Designing a minibinder for a bacterial universal stress protein

How does a small protein hold on to a surface that mixes strand backbone, greasy side chains and charges? Backbone groups need hydrogen-bond partners, nonpolar groups favor burial, and charges resist losing their water. This is the problem that a bacterial universal stress protein poses for our 65-residue minibinder. All structures and binding outcomes here are computed, not measured.

Target sequence: MSRFKKILATTDLSPESFSAVSFAGHLAREQGGKLSVLHVPHSTSLVYTDFAPPIDMINIDAAIEKAARERLEKWVKRHLHELKDVEVIVRPGITHETICEVASEIDADLIVMATHGRKGLGHLVLGSVTERVLRDAPCPVLVIKPPKPVVESSPA

Starting binder: HPPDEYEVEVLSERWVERNGKRLRVRRVRVSGRRPVNIEIEYGNVSVYIPDIPALVERHIDLLAQ

Folding the sequences together gives this model.
């Protein structure tokens, strides 16, 4: 019954994705499960300046990961303080591949992610990362849509 | 049409009431020949799972909690 013991939430550090992480935190608390939060930073892309020293190039990716990890850990501490053992994972790579790899590595029961897709009246539009995760994920995928800015639509 | 976006085709739709909540359950296909998935929606939350009845019921219960 209680089948969501290992929940993986993903974030690109946007407000929409933090809404997804918050929802995953609620699920983990309700299910008595463990939450892992994954951020996949951009692949390393070095921008040379003519006189910037390349001496610390091996440290650039580490600095980016460290800053992202610190930002995400701070957010988790502030907003998910009721959960004790939230794992923060920052791993560079191709986004959808990395999400699916981490999900398999931790034996996740559920992936939670946000989408930025457009909303049509009868047509749903998924972003390419979401679609690729749906294709390859080792477990179900829960998608949080942006909060509705509208007044409440009544049924019928 | 070289999309970064994929259209979701709705094949069928029904509503389920569970624990006082009204959830939308759709059979959907994403972009052409993909297997059919079940989308279960409540509010701004959707879950996508294979079309396997036991999984569908389990995830309806999850969202209705």
């Amino acid at each position: 019954m209680s089948r969501f013991k290992k929940i993986l939430a993903t974030t690109d550090l946007s407000p929409e994705s933090f809404s997804a992480v918050s929802f995953a935190g609620h699920l983990a608390r309700e299910q008595g499960g463990k939450l892992s939060v994954l951020h996949v930073p951009h692949s390393t892309s070095l921008v040379y300046t003519d006189f910037a020293p390349p001496i610390d190039m091996i440290n650039i990716d580490a600095a980016i990961e460290k800053a992202a990890r610190e930002r995400l850990e701070k957010w988790v501490k502030r907003h998910l303080h009721e959960l004790k053992d939230v794992e923060v994972i920052v791993r560079p790579g191709i986004t959808h591949e990395t999400i699916c790899e981490v999900a398999s590595e931790i034996d996740a029961d559920l992936i939670v992610m946000a989408t930025h897709g457009r909303k049509g009246l009868g047509h749903l539009v998924l972003g390419s990362v979401t679609e690729r995760v749906l294709r390859d994920a080792p477990c179900p995928v829960l998608v949080i849509k942006p909060p509705k800015p509208v007044v409440e639509s009544s049924p019928a | 049409h070289p999309p970064d976006e994929y259209e979701v085709e709705v094949l069928s739709e029904r509503w389920v009431e569970r624990n006082g909540k009204r959830l939308r359950v759709r059979r959907v296909r994403v972009s052409g020949r993909r297997p059919v998935n079940i989308e279960i929606e409540y509010g701004n939350v959707s879950v996508y799972i294979p079309d396997i009845p036991a999984l569908v019921e389990r995830h309806i219960d999850l969202l209705a909690q």

The binder begins with two stretches paired backbone to backbone with the target. Its residues 4 to 8 run along target L124 to S128, and its residues 44 to 48 along target V141 to K145. A binder helix lies against target F4. Every edit changes the binder, and each variant is built on and compared with the best design so far.

Q: Strand residue R22 has no steady target contact, while R34 forms a salt bridge with target E131, near target R135. Is R22S+R34M predicted to bind worse than the start?

A: Yes, far worse. No reliable bound arrangement emerges. Losing the salt bridge may matter, but the two edits cannot be separated.

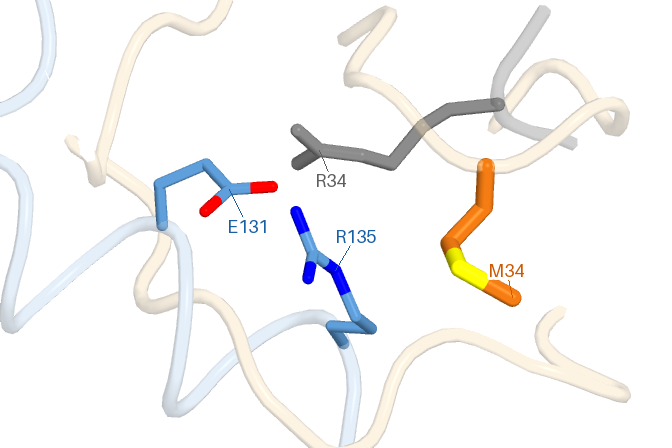
R34M laid onto the earlier pose near target E131 and R135, with the old side chain gray, the new one orange and target residues blue. Throughout, dashed lines are the polar contacts of just the one model drawn; the text follows the consensus of the predictions, so the two can differ.

Q: In the binder's strands, V30 touches target L126 and E131, E39 pairs with target K145, and Y48 rests on target L134 and V143. Is V30Y+E39F+Y48W a better, worse or equivalent binder?

A: A much worse one in the prediction, with no dependable placement. Three enlarged side chains may crowd the interface.

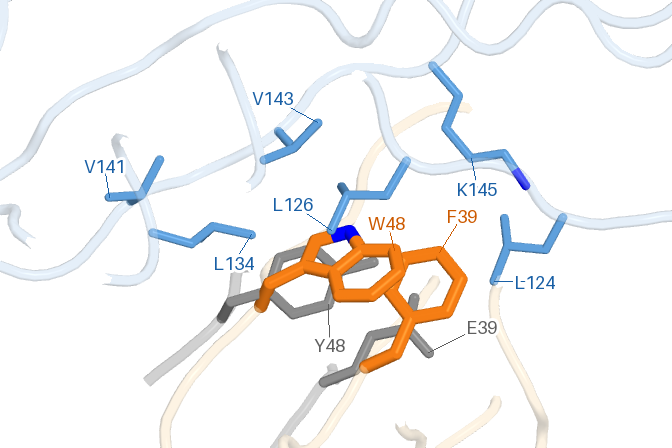
Y48W and E39F, with target L134, V143 and K145.

Q: E5, in the first strand, lies against target V125. Does E5Y reduce affinity?

A: No, it raises predicted affinity, and we keep it. Y5 still contacts target V125, and an aromatic ring probably suits that nonpolar neighbor better than a carboxylate does.

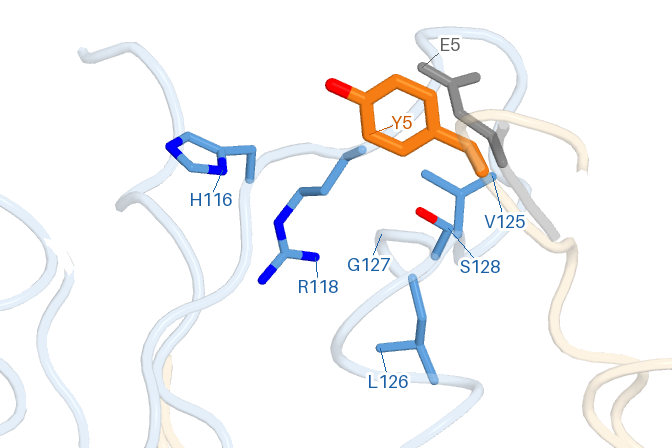
E5Y, with target H116, R118 and V125.

Q: Loop residue S31 hydrogen-bonds to target E131. In the fifth strand, V45 touches target F23 and L142, and I49 meets target P140. Does S31G+V45I+I49V compromise recognition?

A: No, modelled recognition improves, and all three edits carry forward. G31 only grazes target E131, while I45 and V49 keep the same partners. Elsewhere, Y5 gains target L126, and L62 loses target L27 and Q31. Isoleucine may fill its hydrophobic patch more fully, though no single edit can take the credit.

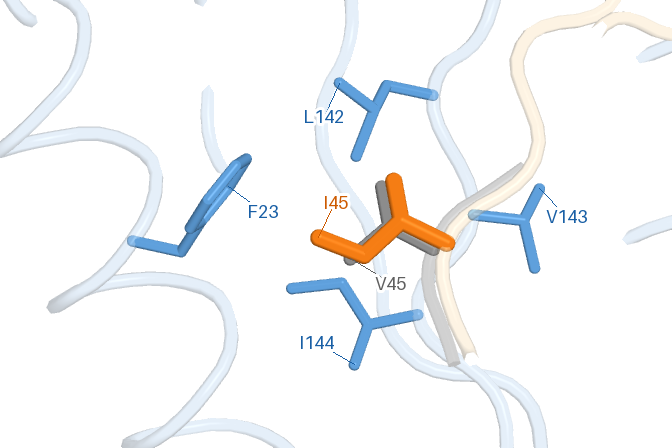
V45I, with target F23 and L142.

Q: V30 sits against target L126 and E131. Helix residue R58 bonds to the backbone of target R3 and touches target F4, and terminal Q65 bonds to target E30 and Q31. Does V30A+R58Y+Q65N strengthen binding?

A: No, predicted binding gets much weaker. Y58 reaches target S2 and Q31, but A30 scarcely meets its neighbors, N65 has no lasting contact, and E7 loses its bond to target H123. Shortening two side chains may cost more than the tyrosine returns.

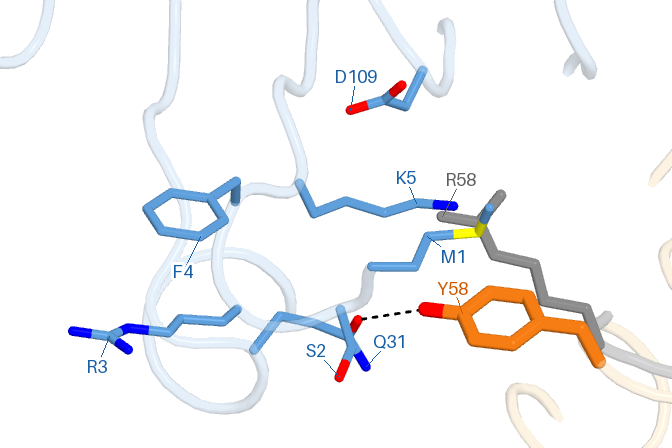
R58Y, with target S2, R3, F4 and Q31.

Q: L62, on the helix, leans on target F4. Is L62W worse at binding than the best design so far?

A: Yes, it is predicted to be far worse. W62 touches target S2, F4, L27 and L142, yet R58 loses target F4 and E7 loses target H123. The bulky ring may shift the binder, so added local contact need not mean a better fit.

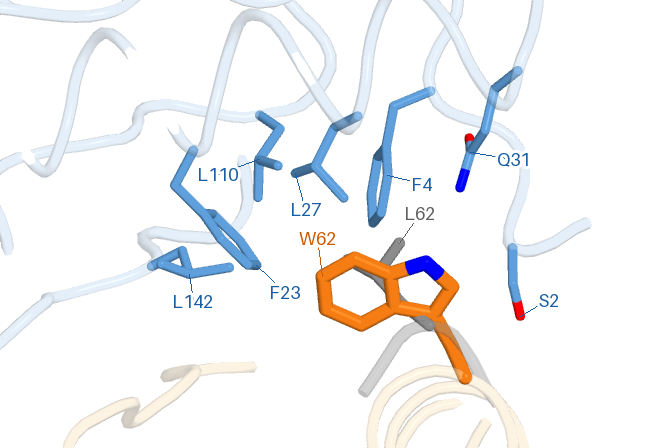
L62W, with target S2, F4, L27 and L142.

Q: P35, in the fourth strand, has no regular partner, while R58 contacts target R3 and F4. Is P35L+R58Q better, worse or equivalent?

A: It is a better predicted binder, and both edits stay. L35 meets target L134, and Q58 retains target F4. V30 shifts from target L126 to L134, and Y5 also leaves target L126. R33 now bonds to the backbone of target L134 and lies against target R135. New nonpolar contact and less positive charge near target R3 are both plausible reasons.

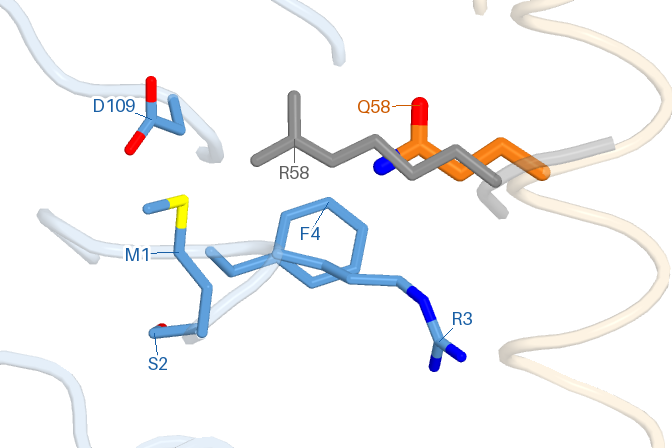
R58Q, with target R3 and F4.

Q: Strand residue E39 now only brushes target L124. Does E39Q reduce affinity?

A: No, computed affinity stays about the same, and we retain E39. Q39 is equally peripheral, suggesting that this charge matters little at this stage.

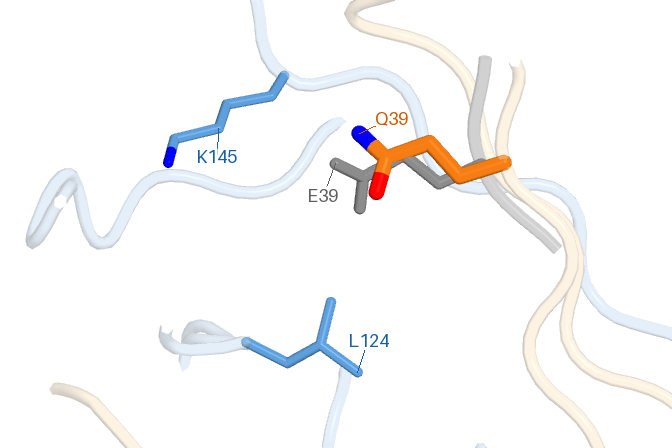
E39Q, with target L124 and K145.

Q: Y48 spans target L124, L126, L134 and V143, and its neighbor V49 touches target P140. Does Y48T+V49F compromise recognition?

A: Yes, predicted recognition suffers badly. T48 keeps the backbone bond to target V141, but of those four partners it holds only L134. F49 still meets target P140, while R33 loses its bonds to the target backbone and L35 loses target L134. Threonine is probably too small for this patch, although F49 may share the blame.

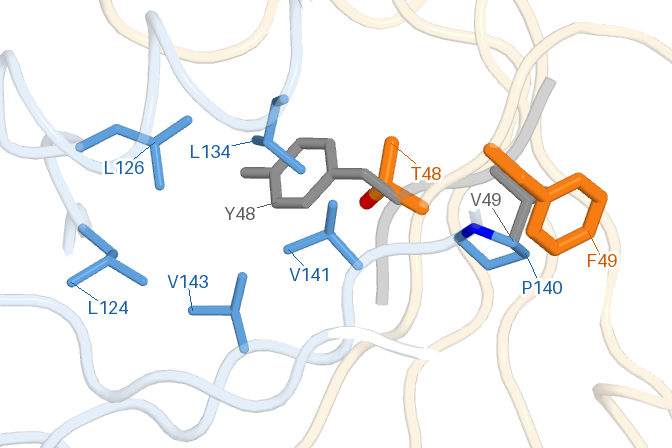
Y48T+V49F, with target L124, L126, L134, P140 and V143.

Q: Loop residue N44 bonds to the backbone of target K145 through both its backbone and its side chain, and Q65 bonds to target E30. Does N44F+Q65T strengthen binding?

A: No, expected binding is far weaker, and the binder's position becomes uncertain. Phenylalanine cannot make asparagine's side-chain hydrogen bond, which may be part of the cause.

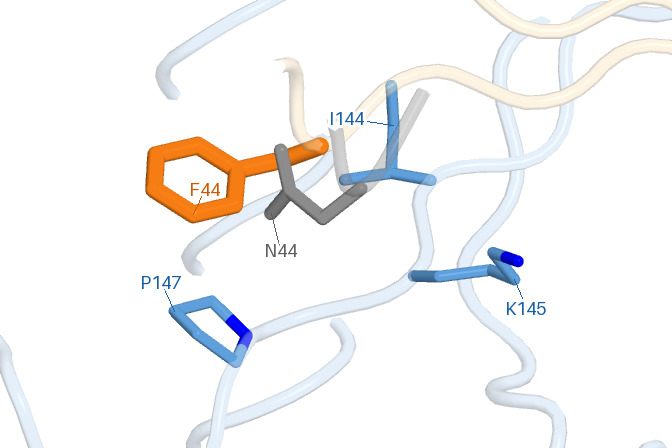
N44F, with target I144, K145 and P147.

Q: P50, in the loop after the fifth strand, hardly contacts target P140. Is P50L worse at binding?

A: Yes, far worse in the model, which finds no convincing complex. The contacts do not explain this. Proline's restricted backbone may help shape the binder itself.

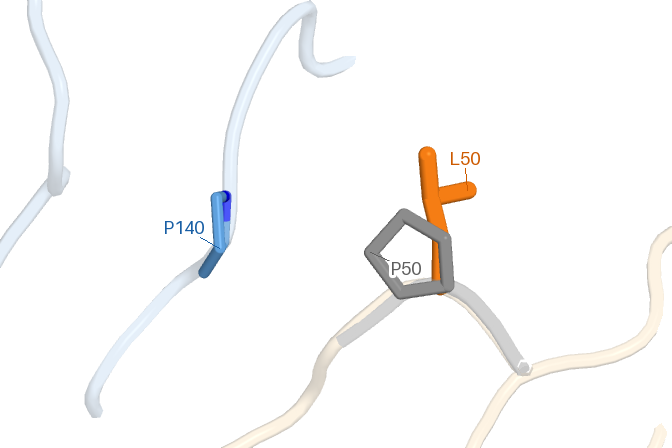
P50L laid onto the earlier pose, with target P140.

Q: E7, in the first strand, rests against target H123 and hydrogen-bonds to it. Is E7D a better, worse or equivalent binder?

A: Equivalent, by prediction, so E7 stays. The shorter D7 only skims target H123, L124 and V125, suggesting that the bond is dispensable.

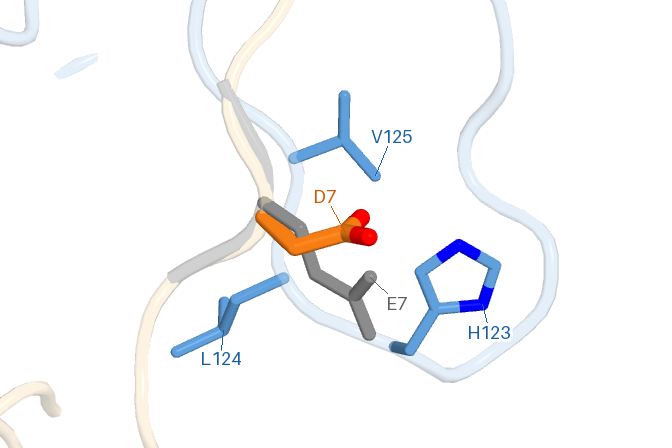
E7D, with target H123, L124 and V125.

Q: Loop residue D4 pairs its backbone with that of target S128. Does D4T reduce affinity?

A: No, predicted affinity is about unchanged, and the edit is not adopted. T4 makes the same bond, which plausibly needs no particular side chain. Contact with target V125 passes from Y5 to E7.

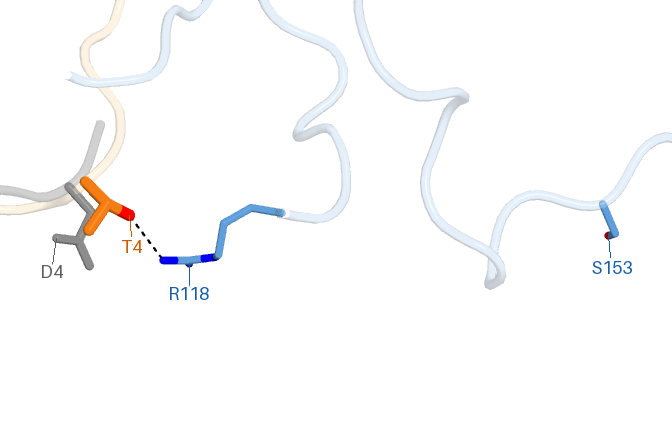
D4T, with target R118 and S153.

Q: D4, E7 and Q65 bond to target S128, H123 and E30, respectively. Does D4E+E7R+Q65H compromise recognition?

A: No, modelled recognition is much the same, and the best design so far stands. E4 keeps the backbone bond, R7 lies against target H123, H65 barely reaches target E30, and Y5 loses target V125. These polar positions appear tolerant, even of a charge reversal at 7.

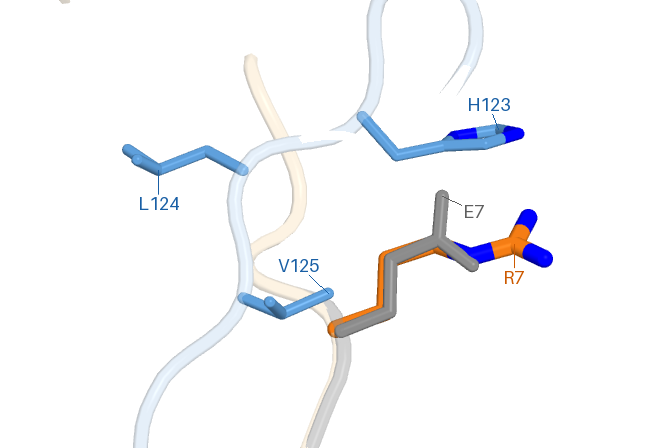
E7R, with target H123, L124 and V125.

Q: Among the strand residues, V28 grazes target L124, L35 contacts target L134, and S46 pairs with the backbone of target V143. Does V28G+L35M+S46M strengthen binding?

A: No, computed binding weakens. M46 keeps the pairing and adds packing against target V143 and K145, but G28 loses touch and M35 scarcely meets target L134. Glycine may loosen the sheet, and the poorer packing at 35 may add to the cost.

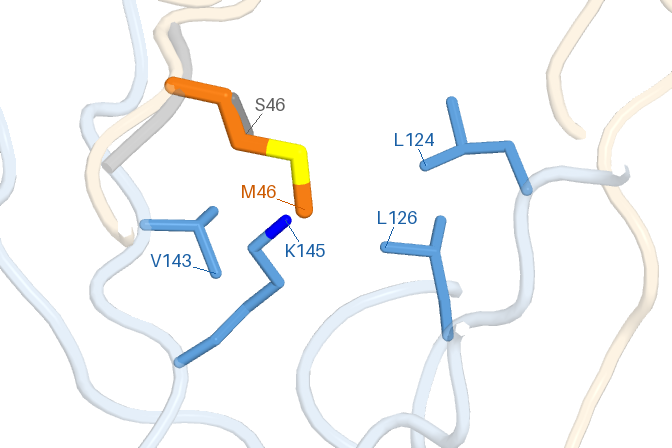
S46M, with target V143 and K145.

Q: E7 bonds to target H123, and V47, in the fifth strand, touches target L142. Is E7D+V47I worse at binding?

A: No, it is predicted to be comparable, and neither edit is kept. D7 lets go of target H123. I47 reaches target L110, P140 and L142, while H59 loses target P140. Since E7D alone is neutral, isoleucine seems merely to trade contacts.

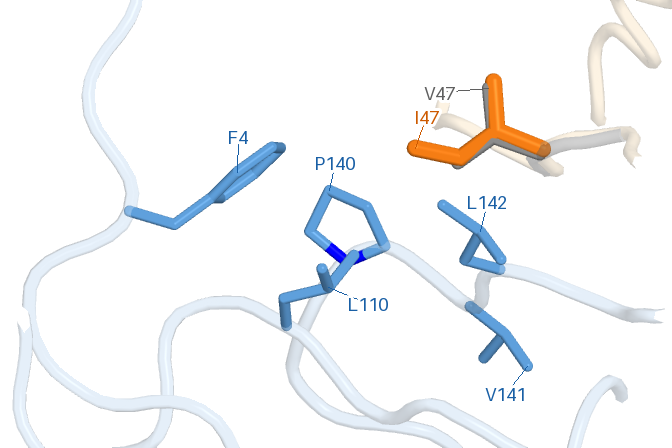
V47I, with target L110, P140 and L142.

Q: E39 brushes target L124, I45 sits on target F23 and L142, and S46 pairs with target V143. Is E39P+I45L+S46K better, worse or equivalent?

A: It is a far worse predicted binder, with no trustworthy pose. Proline may disrupt its strand, lysine may repel target K145, or leucine may fit poorly. This variant cannot tell us which.

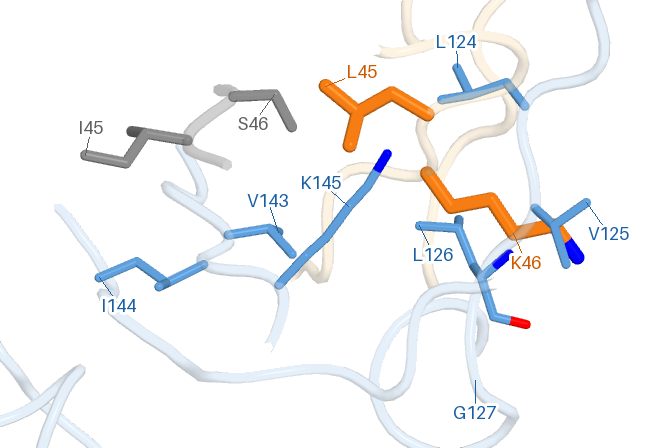
I45L and S46K laid onto the earlier pose, with target V143, I144 and K145.

The best design overall carries E5Y+S31G+P35L+V45I+I49V+R58Q. It has a confidently modelled interface and is predicted to bind far better than the start.

Final binder: HPPDYYEVEVLSERWVERNGKRLRVRRVRVGGRRLVNIEIEYGNISVYVPDIPALVEQHIDLLAQ

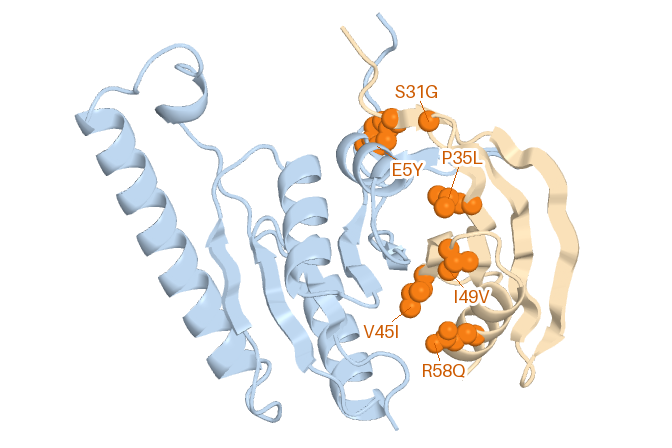
The whole final complex, with the target pale blue, the binder pale orange and side chains that differ from the start as orange spheres.

So what does this target want? The predictions favor backbone pairing through binder positions 4, 6 and 8 and through 44, 46 and 48, supported by nonpolar side chains of fitting size. They favor tyrosine at 5 against target V125, and tyrosine at 48 across target L124, L126, L134 and V143. Aliphatic residues suit 35, 45, 47 and 49, facing target L134, F23, L142 and P140. On the binder's helix, Q58, H59 and L62 cover target F4.

The predictions also favor keeping proline at 50 and avoiding tryptophan at 62. Less certainly, because the edits come in groups, they favor retaining V30, R34 and N44 and avoiding new glycines or prolines within strands. Binder positions 4, 7, 39 and 65 accept some polar substitutions with little predicted change.